Variants of a minibinder against a PemK/MazF family toxin

The target was a bacterial type II toxin-antitoxin system PemK/MazF family toxin.

Target sequence: MPIPKRGEIWLADLGFAAKTRPVLILNTPFSDSDYALYTVVPHTTSTRNSAFMVTLSVTGLKPGSFNIQGLTAVSPTVFIRKLGKLQPNQMELIEISVKKMAWVPVIFCVIRNSI

Starting binder sequence: SGEGWLVVVIRAEGGRWEQEVTPVSSLREALELLERYRREMKDLSPFSRRRLERLIERVKEELQ

Predicted starting complex, target first:
């Protein structure tokens, strides 16, 4: 199975609710980490008017937005299949919104350690 | 199979997202650590505090 890379969009089974949705890979694990956790941003078709909802047209995805405020960490075991990849200019729009949010956030997650 | 949980704190540092990962042996221990964060992290933004509180609620529901 291919290794998920930054800028790729993968179908993933997220969270306690086991909700399946597309996610954008922001960060891959660092080489010296004991835990292979990815930082991801979920996609939603329920777009709201917010500086932290980034609406992009992506081949293979339903119309919708990347919900920057839904940023979370996931184990690689949640990834089902690759759906596509953002172009560099689209990724820059994501980075701008992430940077705006970064003046604020500490993000908390609880992940099952099944390996 | 391996059992356990990871409590992850993701912080933005200079435009990068860094992860602090604390392994715990049970969801109850995860809850205890999250409750400690709620008490001790005084400078959380309203967004971060709300997200922490919602996570605590979800963990409590899983323990019920």
């Amino acid at each position: 199975m291919p290794i998920p890379k930054r800028g790729e969009i993968w179908l993933a089974d997220l969270g306690f609710a086991a909700k399946t949705r597309p996610v954008l890979i922001l960060n891959t694990p660092f080489s010296d980490s004991d835990y292979a956790l990815y930082t991801v941003v979920p996609h939603t078709t329920s777009t709201r008017n917010s500086a932290f909802m980034v609406t992009l047209s992506v081949t293979g995805l339903k119309p919708g937005s990347f919900n920057i405020q839904g940023l979370t960490a996931v184990s690689p075991t949640v990834f089902i299949r690759k759906l596509g990849k953002l172009q560099p200019n689209q990724m820059e729009l994501i980075e701008i919104s992430v940077k705006k949010m970064a003046w604020v956030p500490v993000i908390f997650c609880v992940i099952r350690n099944s390996i | 199979s391996g059992e356990g949980w990871l409590v992850v704190v993701i912080r933005a540092e200079g435009g990068r997202w860094e992860q602090e990962v604390t392994p715990v042996s049970s969801l109850r221990e995860a809850l205890e650590l999250l409750e400690r964060y709620r008490r001790e992290m005084k400078d959380l933004s309203p967004f971060s505090r709300r997200r922490l509180e919602r996570l605590i609620e979800r963990v409590k529901e899983e323990l019920q």

All structures and effects on binding were computed, not measured.

Swapping binder Ile10→Thr and Arg51→Asn decreased predicted affinity. In the first strand, Ile10 had packed against target Thr72, Ala73 and Ile107, whereas the smaller, polar Thr kept only the backbone hydrogen bond to Ile107. In the second helix, Asn51 traded arginine's hydrogen bonds to the target backbone at Gln69 and Leu71 for one at Phe108. Either loss could have been responsible, and the starting design remained the running best.

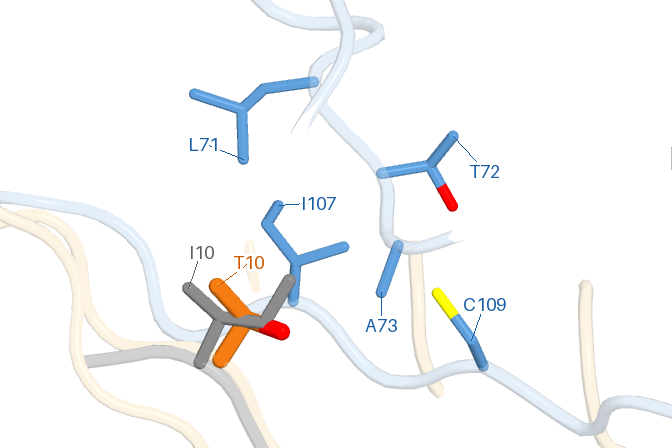
Ile10→Thr near target Thr72, Ala73 and Ile107, with the old side chain gray, the new one orange and target residues blue. Each close-up shows one of several predicted models, with close polar atoms joined by dashes; the text follows the consensus of the predictions, so the two can differ.

With Leu34→Thr and Leu55→Met, predicted affinity decreased, so neither swap was kept. Position 34, in the first helix, only grazed target Val110 either way. In the second helix, flexible Met55 retained target Cys109 and Val110 but lost Phe108, suggesting that branched leucine fitted this hydrophobic patch better.

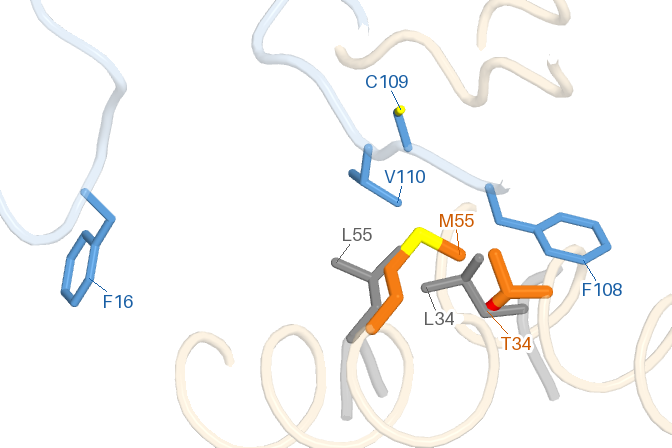
Leu34→Thr and Leu55→Met near target Phe108, Cys109 and Val110.

Glu3→Val with Leu6→Met lowered predicted affinity and was discarded. Val3, in the N-terminal loop, merely brushed the target's C-terminal residues. Met6 kept leucine's first-strand contacts with target Tyr35, Leu37 and Asn113 and added packing on Ile111. Although binder Trp17 lost target Ala102, the contacts offered no clear explanation.

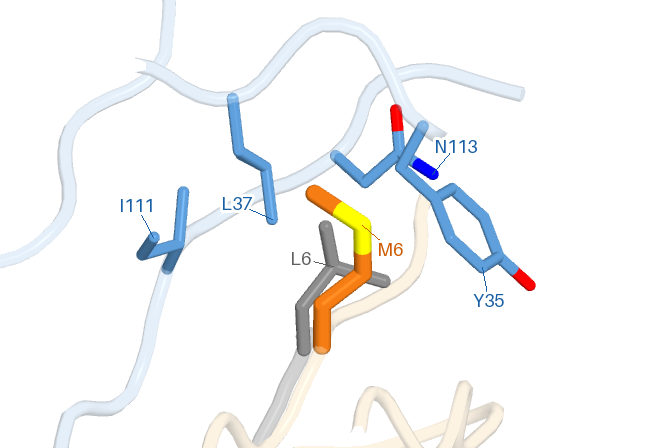
Leu6→Met near target Tyr35, Leu37, Ile111 and Asn113.

Val9→Ile with Ile10→Leu increased predicted affinity and became the running best. Both first-strand residues extended their hydrophobic packing: Ile9 added target Val106 to Phe108, and Leu10 added Cys109 to Thr72, Ala73 and Ile107. Binder Glu3 also formed a salt bridge with target Arg112. Fuller coverage of the target strand probably helped, though the swaps were not tested separately.

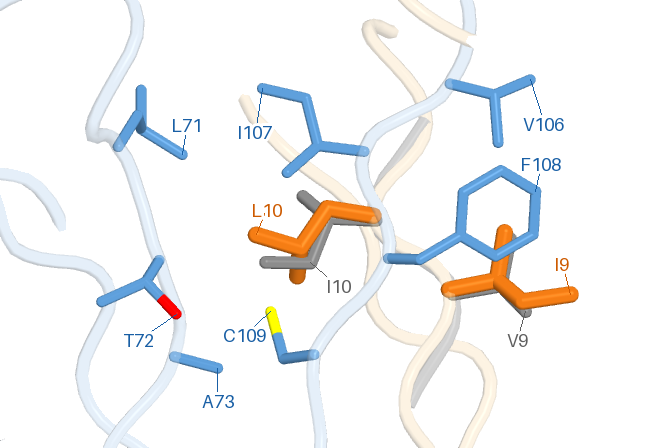
Val9→Ile and Ile10→Leu near target Val106, Ile107, Phe108 and Cys109.

Arg58→Gln and Glu62→Asp together decreased predicted affinity and were dropped. In the second helix, Glu62 had rested against target Phe16 and Arg58 had grazed it, but neither shorter replacement held a steady contact. Binder Trp5 also lost Phe16, so reduced burial of that ring was a plausible cause.

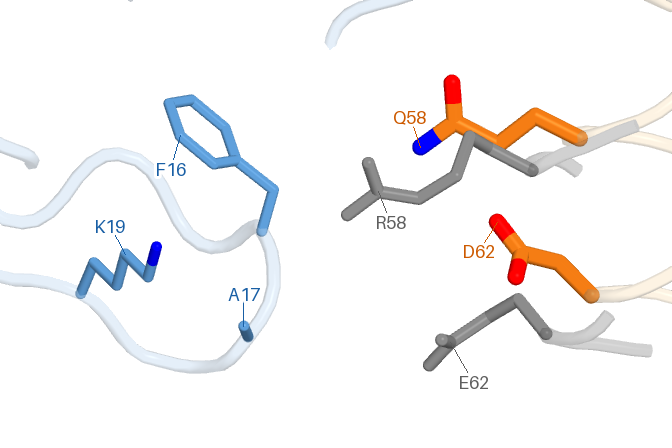
Arg58→Gln and Glu62→Asp near target Phe16, Ala17 and Lys19.

The variant carrying Ala30→Pro and Glu62→Gly had lower predicted affinity and was not retained. Position 30, in the first helix, stayed at the fringe of target Val110, while Gly62 had no side chain to lay against target Phe16. Binder Glu3 also lost its salt bridge. Proline and glycine both tend to destabilize helices, which may have contributed.

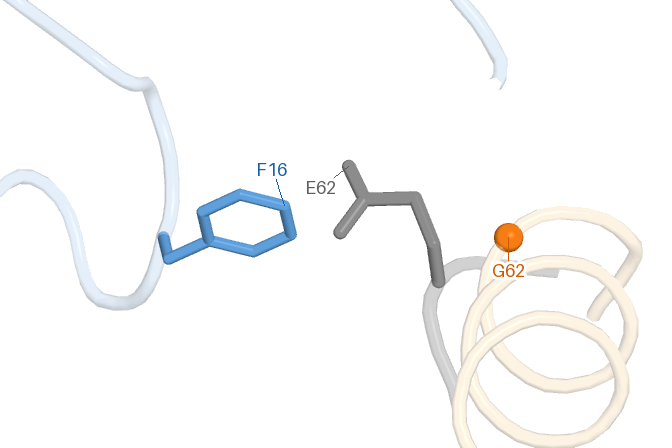
Glu62→Gly near target Phe16.

Glu62→Gln alone left predicted affinity essentially unchanged, and Glu62 stayed. Glutamine is about as long as glutamate and packed on target Phe16 too, suggesting that the negative charge was dispensable.

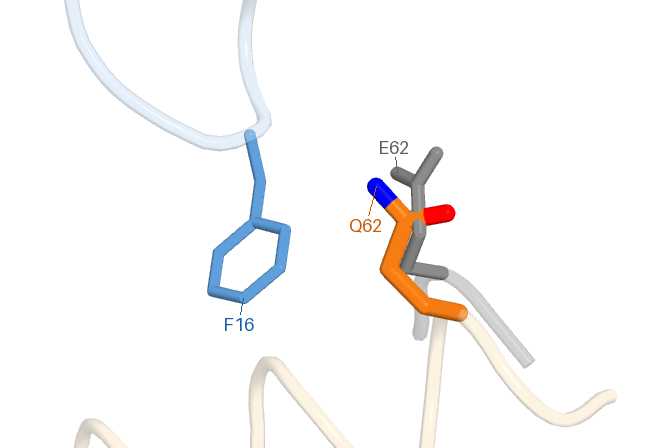
Glu62→Gln near target Phe16.

When Leu10→Val was combined with Ser48→Trp, predicted affinity decreased sharply, and both were rejected. The shorter Val10 lost target Thr72, Ala73 and Cys109. In the second helix, Trp48 spread over target Leu71, Met101, Ala102 and Pro105–Ile107 but gave up serine's hydrogen bond to the Val106 backbone. The bulky ring may have disturbed the fit, although its effect could not be separated from the lost packing at position 10.

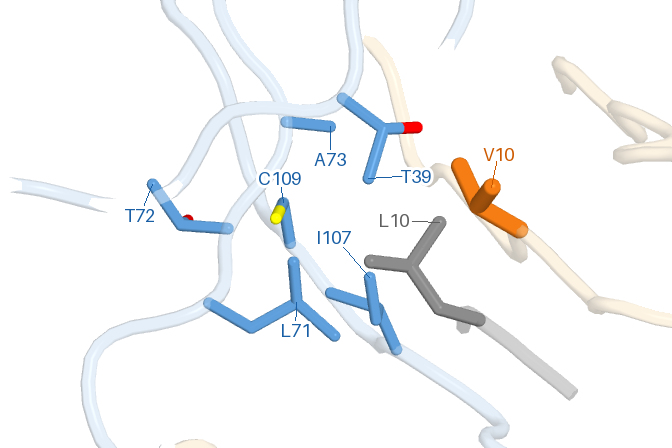
Leu10→Val near target Thr72, Ala73, Ile107 and Cys109.

Ala12→Asn with Arg58→Glu raised predicted affinity, giving a new running best. Asn12 kept alanine's contact with target Ala102 and added a backbone-to-backbone hydrogen bond with Pro105, extending the first strand's pairing with the target. Glu58 packed on target Phe16, which arginine had only skimmed. Either gain could have accounted for the result.

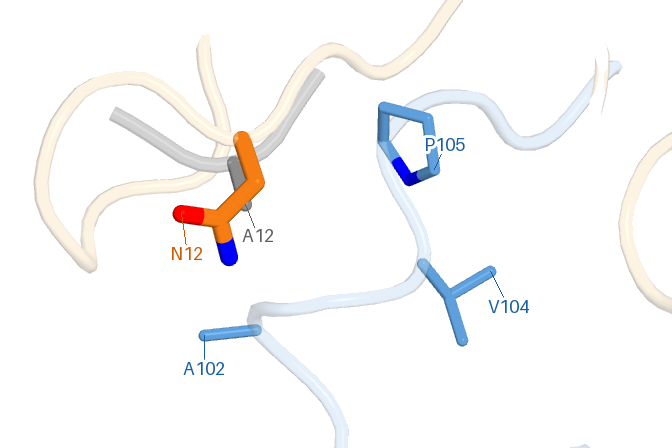
Ala12→Asn near target Ala102, Val104 and Pro105.

The single swap Trp17→Phe increased predicted affinity and was carried forward. In the second strand, the smaller ring packed on the same target residues, Leu71, Met101 and Ile107. Nearby, binder Asn12 left target Ala102, packed on Pro105 and gained hydrogen bonds to the backbone of Met101 and Val104. Phenylalanine may have preserved the hydrophobic contact while leaving the asparagine room to settle.

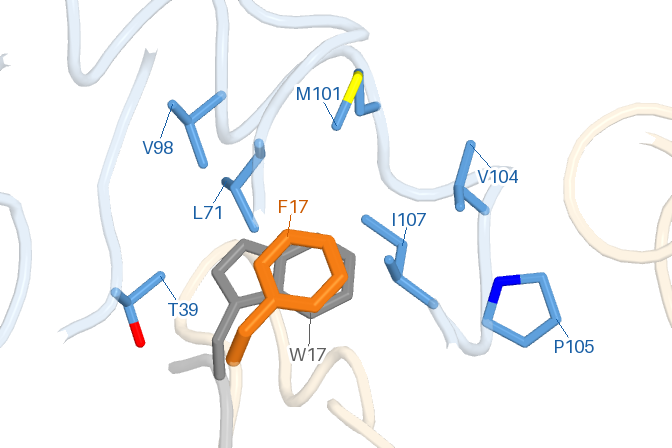
Trp17→Phe near target Leu71, Met101 and Ile107.

Introducing Ser48→Gln and Glu62→Arg decreased predicted affinity, leaving the running best as it was. Gln48 still hydrogen-bonded to the target Val106 backbone, but its packing moved to Val104 and Pro105. Arg62 made only a glancing contact with target Phe16. Binder Trp5 lost Phe16 and binder Phe17 lost target Met101, consistent with a looser fit at both sites.

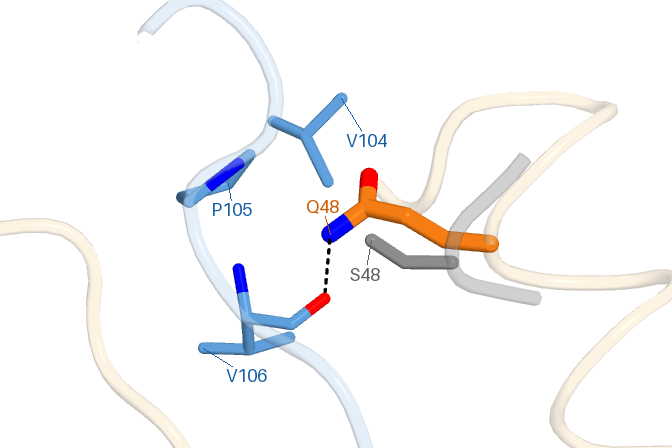
Ser48→Gln near target Val104, Pro105 and Val106.

For Glu18→His with Gln19→Pro, predicted affinity increased, and this variant became the running best. In the second strand, Glu18 had made no lasting contact, while Gln19 had packed on target Leu37 and hydrogen-bonded to its backbone. Both new residues instead packed on target Phe30. Setting two rings against this aromatic side chain apparently outweighed the loss at Leu37.

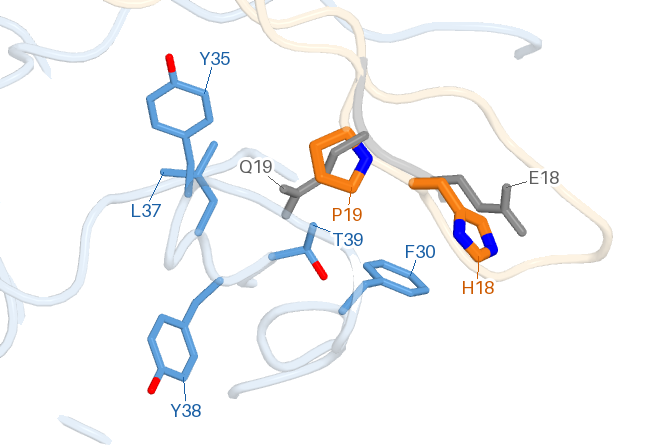
Glu18→His and Gln19→Pro near target Phe30, Tyr35 and Leu37.

Gly15→Pro with Pro23→Met reduced predicted affinity and was set aside. Pro15, in the loop between the strands, lost glycine's faint contact with target Val98, and second-strand Met23 only brushed target Tyr35 and Asn113. These small changes explained little, though a rigid proline may have strained the turn.

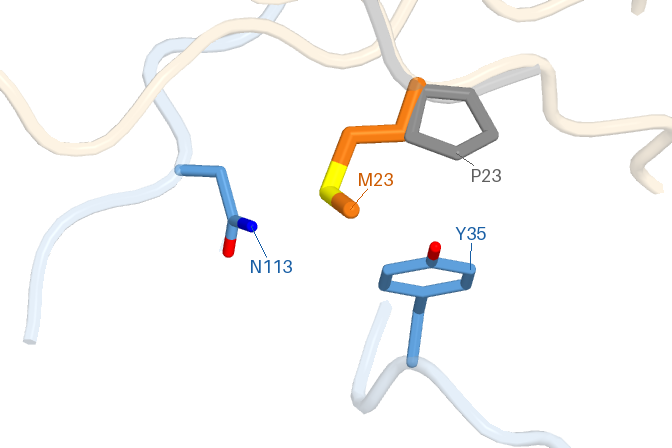
Pro23→Met near target Tyr35 and Asn113.

Ser25→Ala made no appreciable difference to predicted affinity and was not adopted. Neither side chain at this loop position contacted the target steadily.

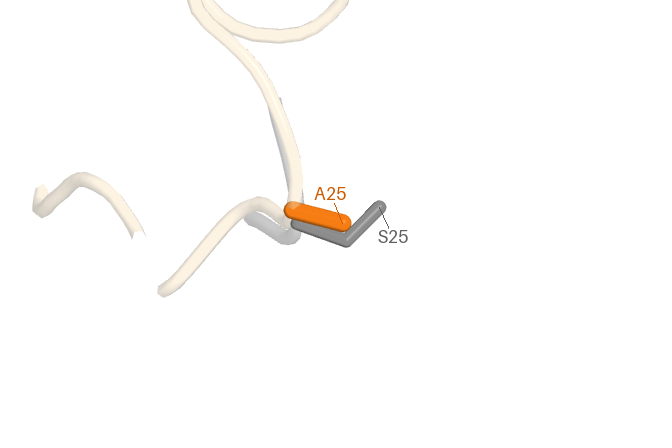
Ser25→Ala, with no target residue close enough to be drawn.

With Trp5→Phe and Arg16→Ile, predicted affinity held roughly steady, so the running best stood. First-strand Phe5 kept target Val110 and Arg112 but lost Phe16 and Ile111. Second-strand Ile16 kept target Phe30, lost Asn27 and removed a positive charge from beside target Arg6. Relief of that repulsion may have offset the lost packing, or both swaps may have mattered little.

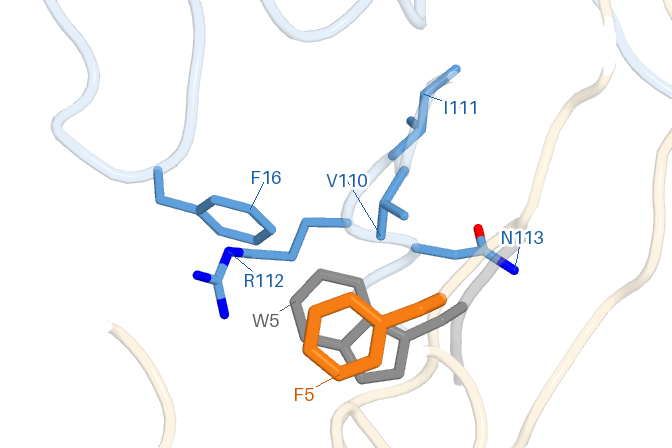
Trp5→Phe near target Phe16, Val110, Ile111 and Arg112.

Val8→Met decreased predicted affinity, and valine was retained. Methionine kept the first-strand backbone bond to target Cys109 and the packing on Leu37 and Ile111, and added packing on Ala73 and Cys109. The contacts therefore did not explain the decrease. Valine's rigidity and preference for strands may have counted for more than extra reach.

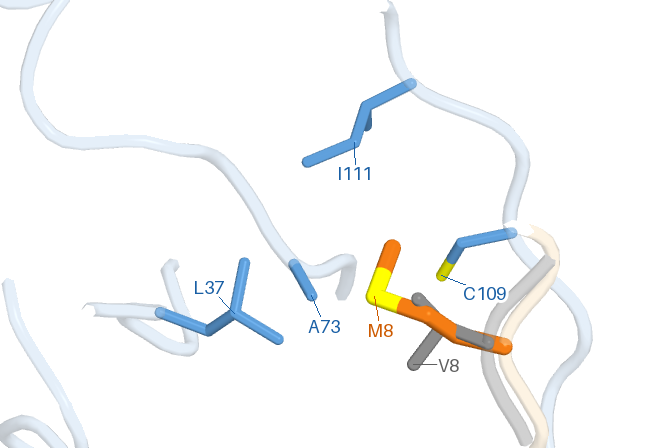
Val8→Met near target Leu37, Ala73, Cys109 and Ile111.

Phe47→Leu with Glu58→Asp left predicted affinity about the same and was not carried forward. In the second helix, Leu47 still packed on target Gln69, Trp103 and Val104, and Asp58 still reached target Phe16. Both positions seemed to tolerate a smaller residue of similar character.

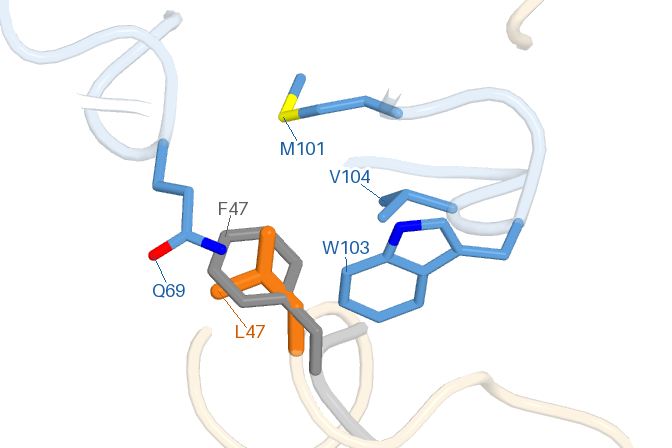
Phe47→Leu near target Gln69, Trp103 and Val104.

The best design overall carried Val9→Ile, Ile10→Leu, Ala12→Asn, Trp17→Phe, Glu18→His, Gln19→Pro and Arg58→Glu. Its predicted affinity was far higher than that of the starting design, and its interface was modelled with confidence.

Final binder sequence: SGEGWLVVILRNEGGRFHPEVTPVSSLREALELLERYRREMKDLSPFSRRRLERLIEEVKEELQ

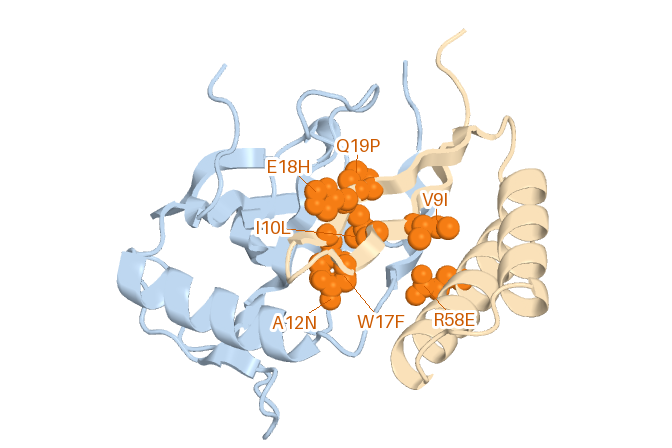
The final complex, with the target pale blue, the binder pale orange and side chains that differ from the start as orange spheres.

The predictions favored a binder whose first strand paired with target Pro105–Asn113 through backbone bonds at binder positions 4, 6, 8, 10 and 12. Along it, they favored branched hydrophobic residues (Leu6, Val8, Ile9 and Leu10), followed by Asn12 to hydrogen-bond with the target backbone. On the second strand, they preferred Phe17 to tryptophan against target Leu71, Met101 and Ile107, and the His18–Pro19 pair against target Phe30. In the second helix, they favored retaining small, polar Ser48 and long Arg51 as backbone hydrogen-bond partners, Leu55 against target Phe108, and side chains at 58 and 62 that lay on target Phe16, such as glutamate.

The predictions argued against methionine at binder position 8. With less certainty, because the swaps came in pairs, they also disfavored methionine at 6 or 55, smaller residues at 10, larger ones at 48, proline at 15 or 30, and residues at 62 that lost hold of target Phe16. Additional contacts alone did not reliably increase predicted affinity.